# Fitting a nanobody to an acidic helical surface

Glutamate side chains give up their water reluctantly, while leucines favor being covered. A binder for a helical surface that mixes the two must supply polar partners and nonpolar cover within a few ångströms of each other. That is the problem posed by this site on a coiled coil domain-containing protein from Halomonadaceae.

Target sequence: MNKRDDFIERMKANLEAWNAEIDILAAKAREAGDEARVKYHDDIERLKQRRDETRELLEELQQTSEAAWGTLRQGLEESWERLRKAFADASSHFK

Starting nanobody: EVQLVESGGGVVQPGGSLRLSCVASRITSGPGLRAWYRQTPGNQRDWLATITGSGTPLYADSVKGRFTVSRDNAKNTVYLQMNSLRPEDTALYYCRDAKYNYWGQGTLVTVSS

Structure prediction before any mutation:
Amino acid sequence: MNKRDDFIERMKANLEAWNAEIDILAAKAREAGDEARVKYHDDIERLKQRRDETRELLEELQQTSEAAWGTLRQGLEESWERLRKAFADASSHFK
Amino acid sequence: EVQLVESGGGVVQPGGSLRLSCVASRITSGPGLRAWYRQTPGNQRDWLATITGSGTPLYADSVKGRFTVSRDNAKNTVYLQMNSLRPEDTALYYCRDAKYNYWGQGTLVTVSS
Repeated sequence: MNKRDDFIERMKANLEAWNAEIDILAAKAREAGDEARVKYHDDIERLKQRRDETRELLEELQQTSEAAWGTLRQGLEESWERLRKAFADASSHFK
Repeated sequence: EVQLVESGGGVVQPGGSLRLSCVASRITSGPGLRAWYRQTPGNQRDWLATITGSGTPLYADSVKGRFTVSRDNAKNTVYLQMNSLRPEDTALYYCRDAKYNYWGQGTLVTVSS
């Protein structure tokens, strides 16, 4: 198995961990009551959108040739950082 | 079912410009990532540009500065503006939708004098 395939498999596993963390955050909003659920709905949906964009870039990386790999990997890493920051911002509402 | 249709290909002189369109039918959820590829006979498809659902673009080094990807989500359409075209840009250009993992049939671009 080459290093590109190993990287993709690791990133898929990490993205599934993000799915779990987002689900936990959404559950905290529901447990805090209907007002909290309504109030933070847009924040949670934006977080899900950033997760989806990161997943889609990872899938694009799987489709590309070696020549394009470096550029797409950099884009994925930037998207990953935006996802992490969005999660930190959203989770600050519930601490 | 989702279909992607590319258009805007044609014959153009070196240094010329073309704008390609990629229209998606029956999108039932939010906009997903789209990408442009091109292919010459006997070769794999080469990635050119990607635009996320939120509009963030990425470009291959070979086209950076000459090609611009954009989207109009109200029309389910992604565009590729190609400037300063060269004979080596001659290829069949494909659009891909990552959310549904679909490819279009391609639109031919020929750059020759």

Every structure and binding outcome here is a prediction, with no experimental measurement behind it. Numbering is sequential along each chain and follows no antibody scheme. Each round changes the parent, the best design so far.

At the start, the binder's CDR2 meets target E53 through T52 and S54, and target G75 through L58. L33 in CDR1 lies across target E56, L57 and E60. From CDR3, R96 forms a salt bridge with target E60 and A98 touches target E56. In the framework, Y37 hydrogen-bonds to target E60, and W47 covers target A68, T71 and L72.

## Round 1: L33→P

With L33→P in CDR1, the nanobody is predicted to bind far worse. The leucine rests on target E56, L57 and E60 and makes a backbone hydrogen bond to E56, whereas the variant has no reliable placement. Proline lacks an amide hydrogen and restricts the backbone, and either could matter. The parent stays.

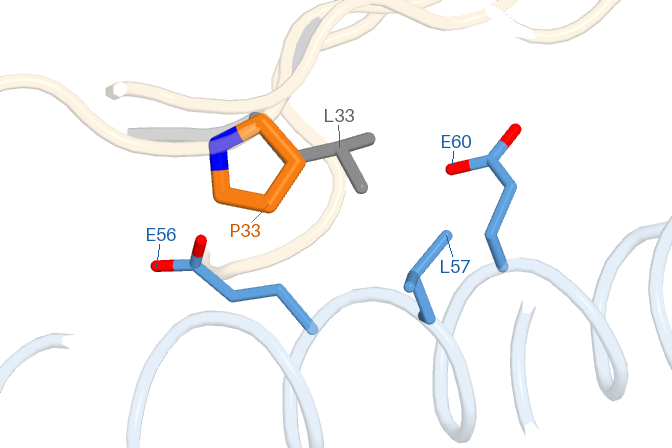
L33→P laid onto the parent's pose by target E56, L57 and E60, with the old side chain gray, the new one orange and target residues blue. Throughout, dashed lines are the polar contacts of just the one model drawn; the text counts only contacts that most of the models share.

## Round 2: L33→W

L33→W comes out far behind in the prediction and is dropped. Again no trustworthy pose emerges to replace the leucine's contacts. Tryptophan is nonpolar and keeps the amide hydrogen, so its bulk is a plausible problem.

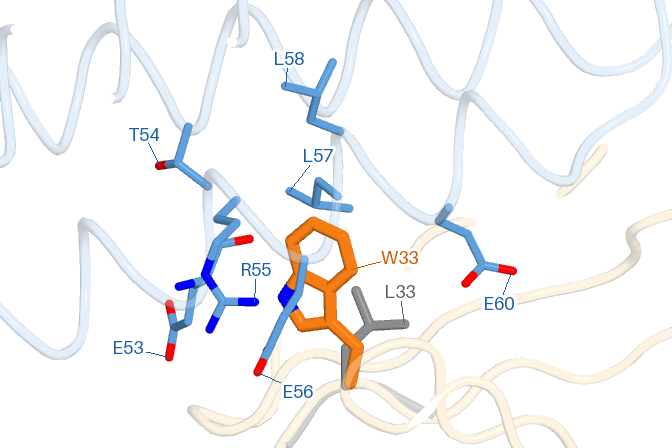
L33→W laid onto the parent's pose near target E53, E56, L57 and E60.

## Round 3: T50→L, S54→T and Y59→W

Together, the CDR2 changes T50→L, S54→T and Y59→W are predicted to bind better. Binder T50 only grazes target L57, E60 and L72, but L50 settles against L57, a natural hydrophobic pairing. T54 keeps a side-chain hydrogen bond to target E53 while losing serine's backbone bond. Position 59 hardly reaches target T71 with either ring, and binder A98 leaves target E56. This round cannot apportion the credit, and all three changes enter the parent.

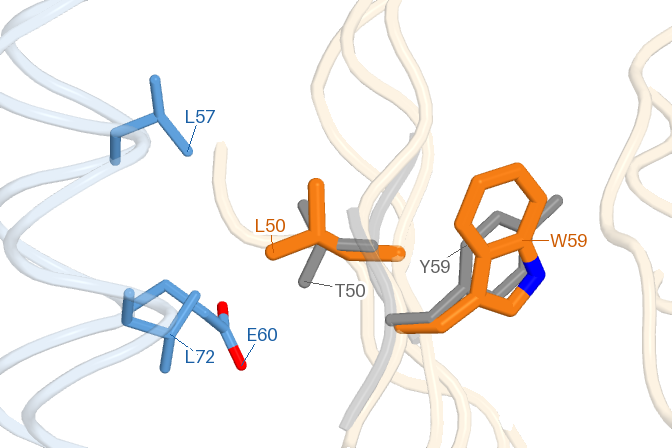
T50→L and Y59→W, with target L57, E60 and L72.

## Round 4: T54→A

Predicted binding is improved by T54→A. Alanine gives up threonine's hydrogen bond to target E53 and sits against target Q49 and E53. Binder T52 and T56 now both hydrogen-bond to E53, and the backbone of binder G53 bonds to target E56. Meanwhile, binder L33 loses its backbone bond and its contact with target L57, and binder R96 leaves target Q63.

The smaller side chain probably lets CDR2 settle where its neighbors can serve the glutamates. A54 is carried forward.

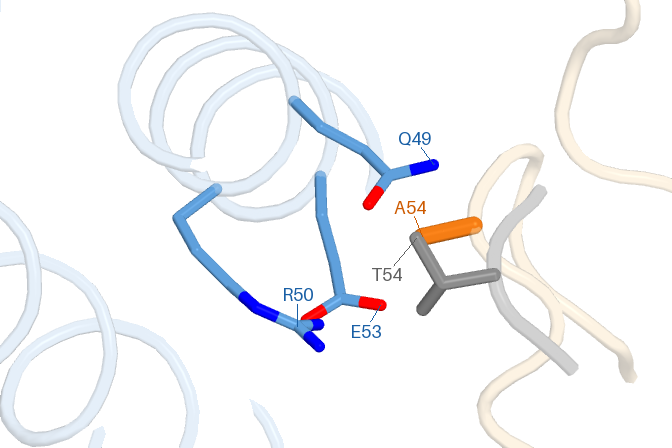
T54→A beside target Q49, R50 and E53.

## Round 5: R96→S

The CDR3 change R96→S is predicted to destabilize the complex. Arginine's salt bridge with target E60 disappears, and the nanobody adopts a different pose, with serine only brushing target L72. The charge pair may help fix the binder's orientation, so the parent keeps R96.

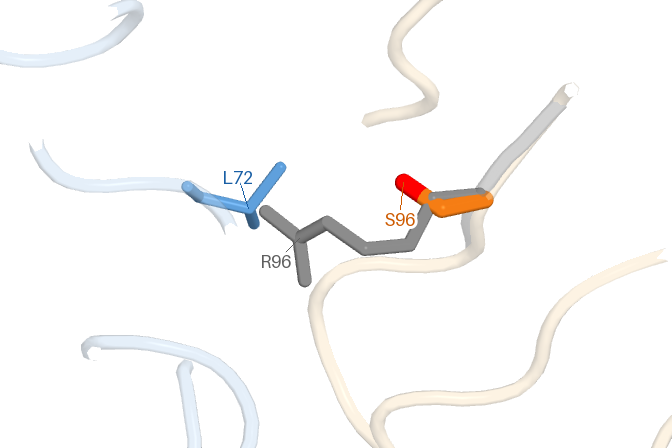
R96→S near target L72, with the old binder laid onto the new pose.

## Round 6: T56→G

T56→G, in CDR2, is predicted to bind worse and is not kept. Threonine hydrogen-bonds to target E53, while glycine makes no lasting contact. The bonds from binder T52 to target E53 and from binder G53 to target E56 go too. Binder L33 regains its earlier contacts, apparently without compensating. The CDR2 hydrogen bonds seem to depend on one another.

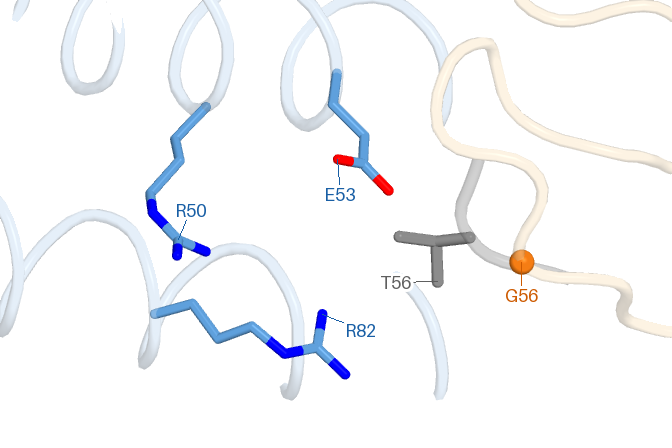
T56→G with target R50, E53 and R82.

## Round 7: T52→L

With T52→L, the design comes out behind in the prediction. Leucine still lies against target E53 and L57 but cannot make threonine's hydrogen bond to E53. Binder G53 and A54 also lose their contacts, although L33 and L58 gain some. Covering a carboxylate while removing one of its partners is a likely cost, and T52 stays.

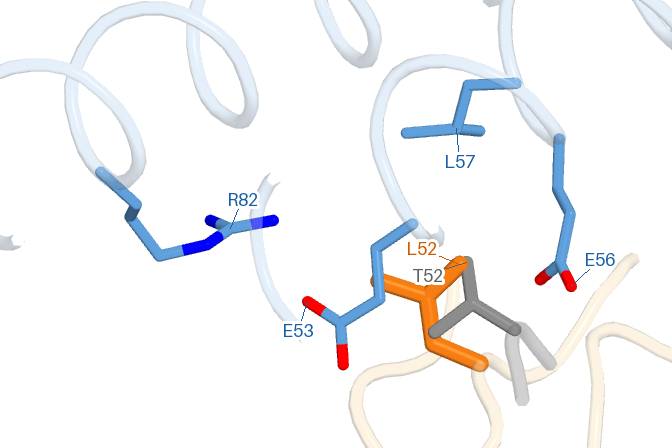
T52→L among target E53, E56, L57 and R82.

## Round 8: G53→S

G53→S is predicted to stabilize the complex. Binder G53 reaches target E56 through its backbone alone, and serine keeps that bond while adding one from its hydroxyl. The carboxylate gains a partner with little added bulk, which probably explains the benefit. This variant becomes the parent.

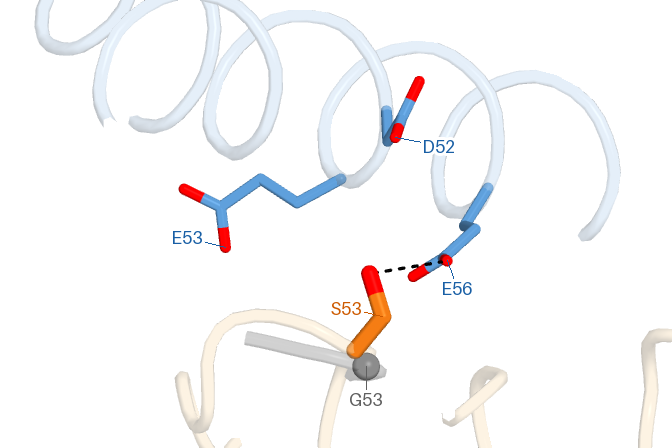
G53→S facing target D52, E53 and E56.

## Round 9: L58→I

Predicted binding is essentially unchanged by L58→I. Leucine rests on target G75, and isoleucine also reaches target L57 and L72. The wider contact brings no clear advantage, so the parent retains L58.

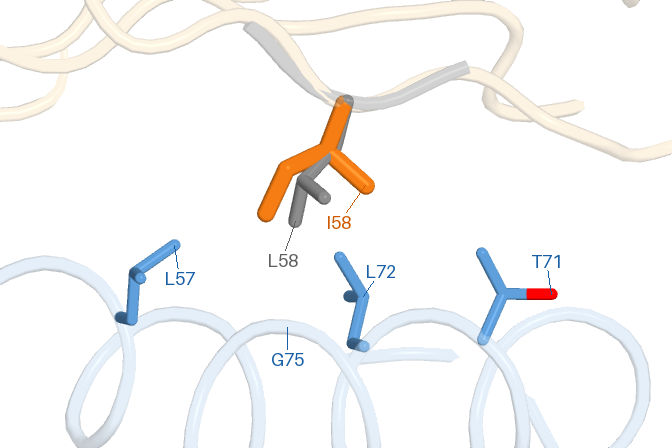
L58→I with target L57, T71, L72 and G75.

## Round 10: A54→Y

A54→Y is predicted to be severely damaging. Tyrosine keeps alanine's contacts with target Q49 and E53, and adds both packing and a hydrogen bond to target D52. Those contacts do not explain the loss. A large ring may be hard to accommodate at a position where alanine also outperforms threonine. A54 remains.

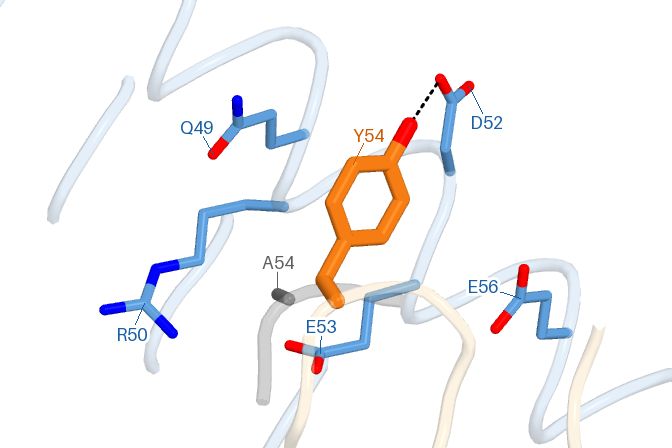
A54→Y beside target Q49, D52, E53 and E56.

## Round 11: L50→T, K99→H and Y100→N

Combining L50→T with the CDR3 changes K99→H and Y100→N leaves the design far behind in the prediction. Position 50 loses its packing on target L57 and merely skims target E60 and L72. Neither K99 nor Y100 holds a steady contact in the parent; H99 only grazes target E59, and N100 adds none. Position 50 is the leading suspect, though this round does not isolate it. All three are discarded.

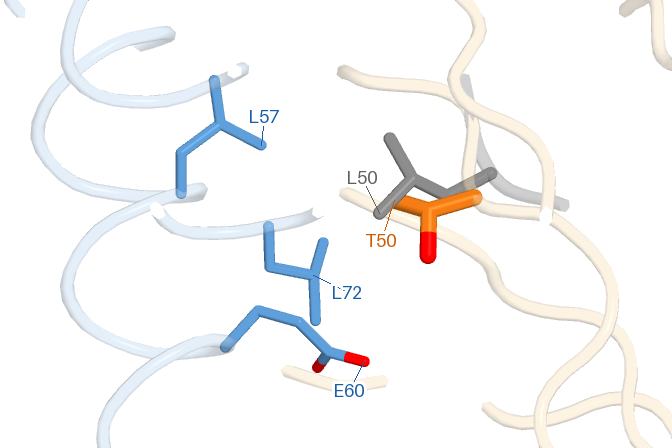
L50→T with target L57, E60 and L72.

## Round 12: G32→S

In CDR1, G32→S is predicted to be tolerated, with no clear gain or loss. Both residues make only glancing contact with target E56, though neighboring binder L33 recovers its backbone bond to that glutamate. The parent keeps G32.

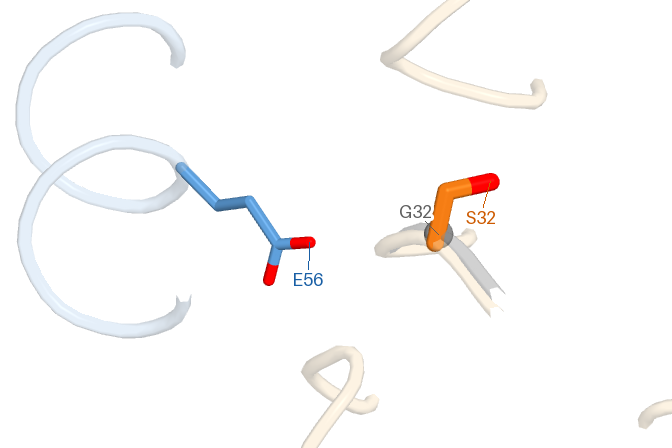
G32→S near target E56.

## Round 13: L50→T, S53→G and A54→S

Predicted binding is sharply reduced by L50→T, S53→G and A54→S, which restore three starting residues. Binder S54 again bonds to target E53 through backbone and side chain, but T52 and T56 stop doing so. Position 53 loses both bonds to target E56, and position 50 loses its hold on target L57. Starting contacts return at binder L33 and Y37, suggesting a slide back toward the original arrangement. The parent stands.

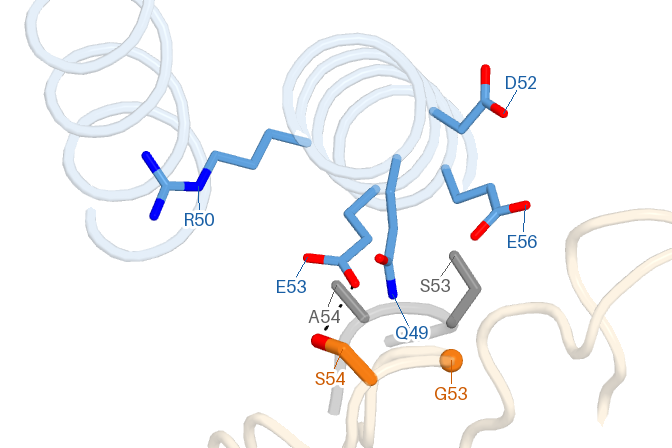
A54→S and S53→G with target Q49, D52, E53 and E56.

## Round 14: L50→T

On its own, L50→T is predicted to bind far worse. The packing on target L57 gives way to faint contacts with target E60 and L72, and nothing else changes notably. Threonine is probably too short and polar to cover L57. This change could by itself account for the losses in rounds 11 and 13, and it suggests that leucine contributes to the gain in round 3. L50 stays.

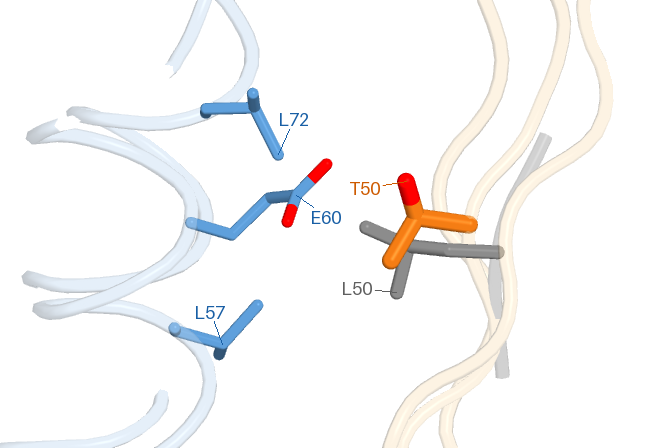
L50→T alone, near target L57, E60 and L72.

## Round 15: S53→V, T56→E and R96→L

The set S53→V, T56→E and R96→L is predicted to destabilize the complex greatly, and is rejected. No dependable pose is found. The changes remove the binder side chains that partner target E56, E53 and E60, respectively, and one adds a negative charge. Each is a plausible cause.

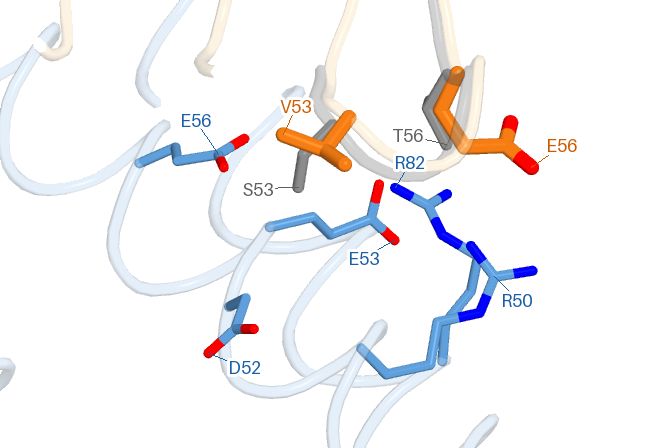
S53→V and T56→E laid onto the parent's pose near target R50, D52, E53, E56 and R82.

## Round 16: L33→V

L33→V comes out far behind in the prediction. Leucine lies on target E56 and E60, whereas valine touches E56 and L57 and makes a backbone bond to E56. Other binder residues close in on target E60, but binder T52 loses its bond to target E53, and binder S53 its backbone bond to target E56. Taken with proline and tryptophan, this suggests that leucine's particular shape seats the binder well. It is retained.

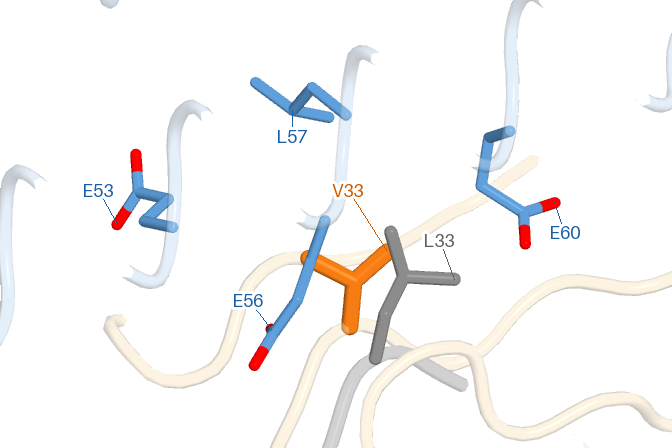
L33→V among target E53, E56, L57 and E60.

## Round 17: T56→D

With T56→D, predicted binding is greatly reduced. Aspartate holds no steady contact where threonine bonds to target E53, and binder T52 and S53 each lose a hydrogen bond. Like glycine, it cannot replace the hydroxyl donor, and repulsion from E53 may explain the larger penalty. The parent keeps T56.

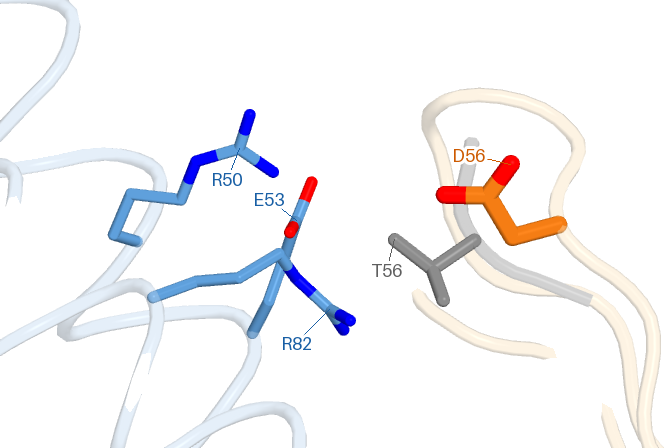
T56→D with target R50, E53 and R82.

## Round 18: G32→V, S53→A and L58→I

G32→V, S53→A and L58→I together are predicted to be highly damaging and are dropped. The variant has no convincing pose to inspect. Since L58→I is tolerated alone, suspicion falls on losing the serine hydroxyl that bonds to target E56, or on replacing a flexible glycine with branched valine. The two cannot be separated here.

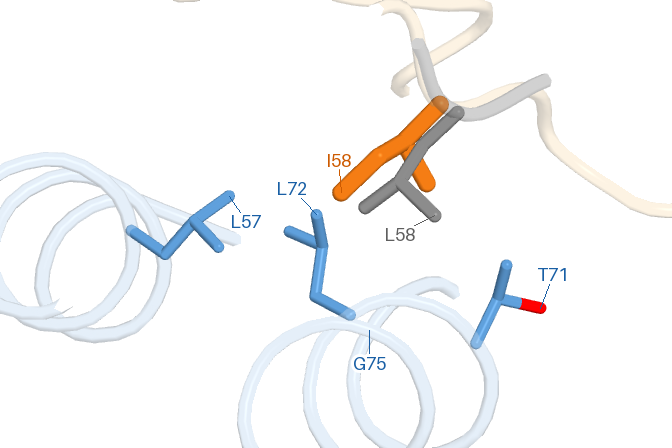
L58→I with target L57, T71, L72 and G75.

## The resulting design

The best design is the parent from round 8, carrying T50→L, G53→S, S54→A and Y59→W. It is predicted to bind far better than the starting nanobody, with moderate confidence in the modelled interface. The contribution of W59 is never isolated.

Final sequence: EVQLVESGGGVVQPGGSLRLSCVASRITSGPGLRAWYRQTPGNQRDWLALITSAGTPLWADSVKGRFTVSRDNAKNTVYLQMNSLRPEDTALYYCRDAKYNYWGQGTLVTVSS

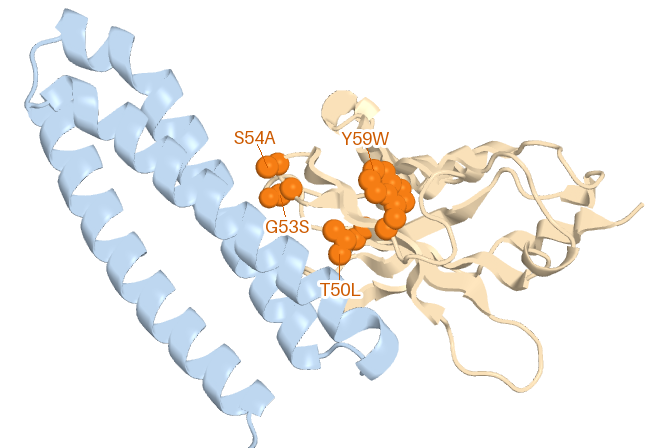
The whole final complex, with the target pale blue, the binder pale orange and side chains that differ from the start as orange spheres.

## What this target wants from a binder

The predictions favor a suitable partner for each of three target glutamates: threonines at binder positions 52 and 56 for E53, serine at 53 for E56, and arginine at 96 for E60. Alanine at binder position 54 appears to leave room for the CDR2 hydrogen bonds.

They also favor well-fitted nonpolar cover, with binder L50 on target L57 and binder L33 across target E56 and E60. Binder W47 covers target A68, T71 and L72, although it is never varied. Binder position 58 accepts leucine or isoleucine, and position 32 accepts glycine or serine.

The predictions argue against shortening L50 to threonine, placing proline, tryptophan or valine at 33, putting a large ring at 54, adding an acid at 56, or stripping the glutamates of their partners. Added contacts are a poor guide here when they come at the expense of the CDR2 hydrogen bonds.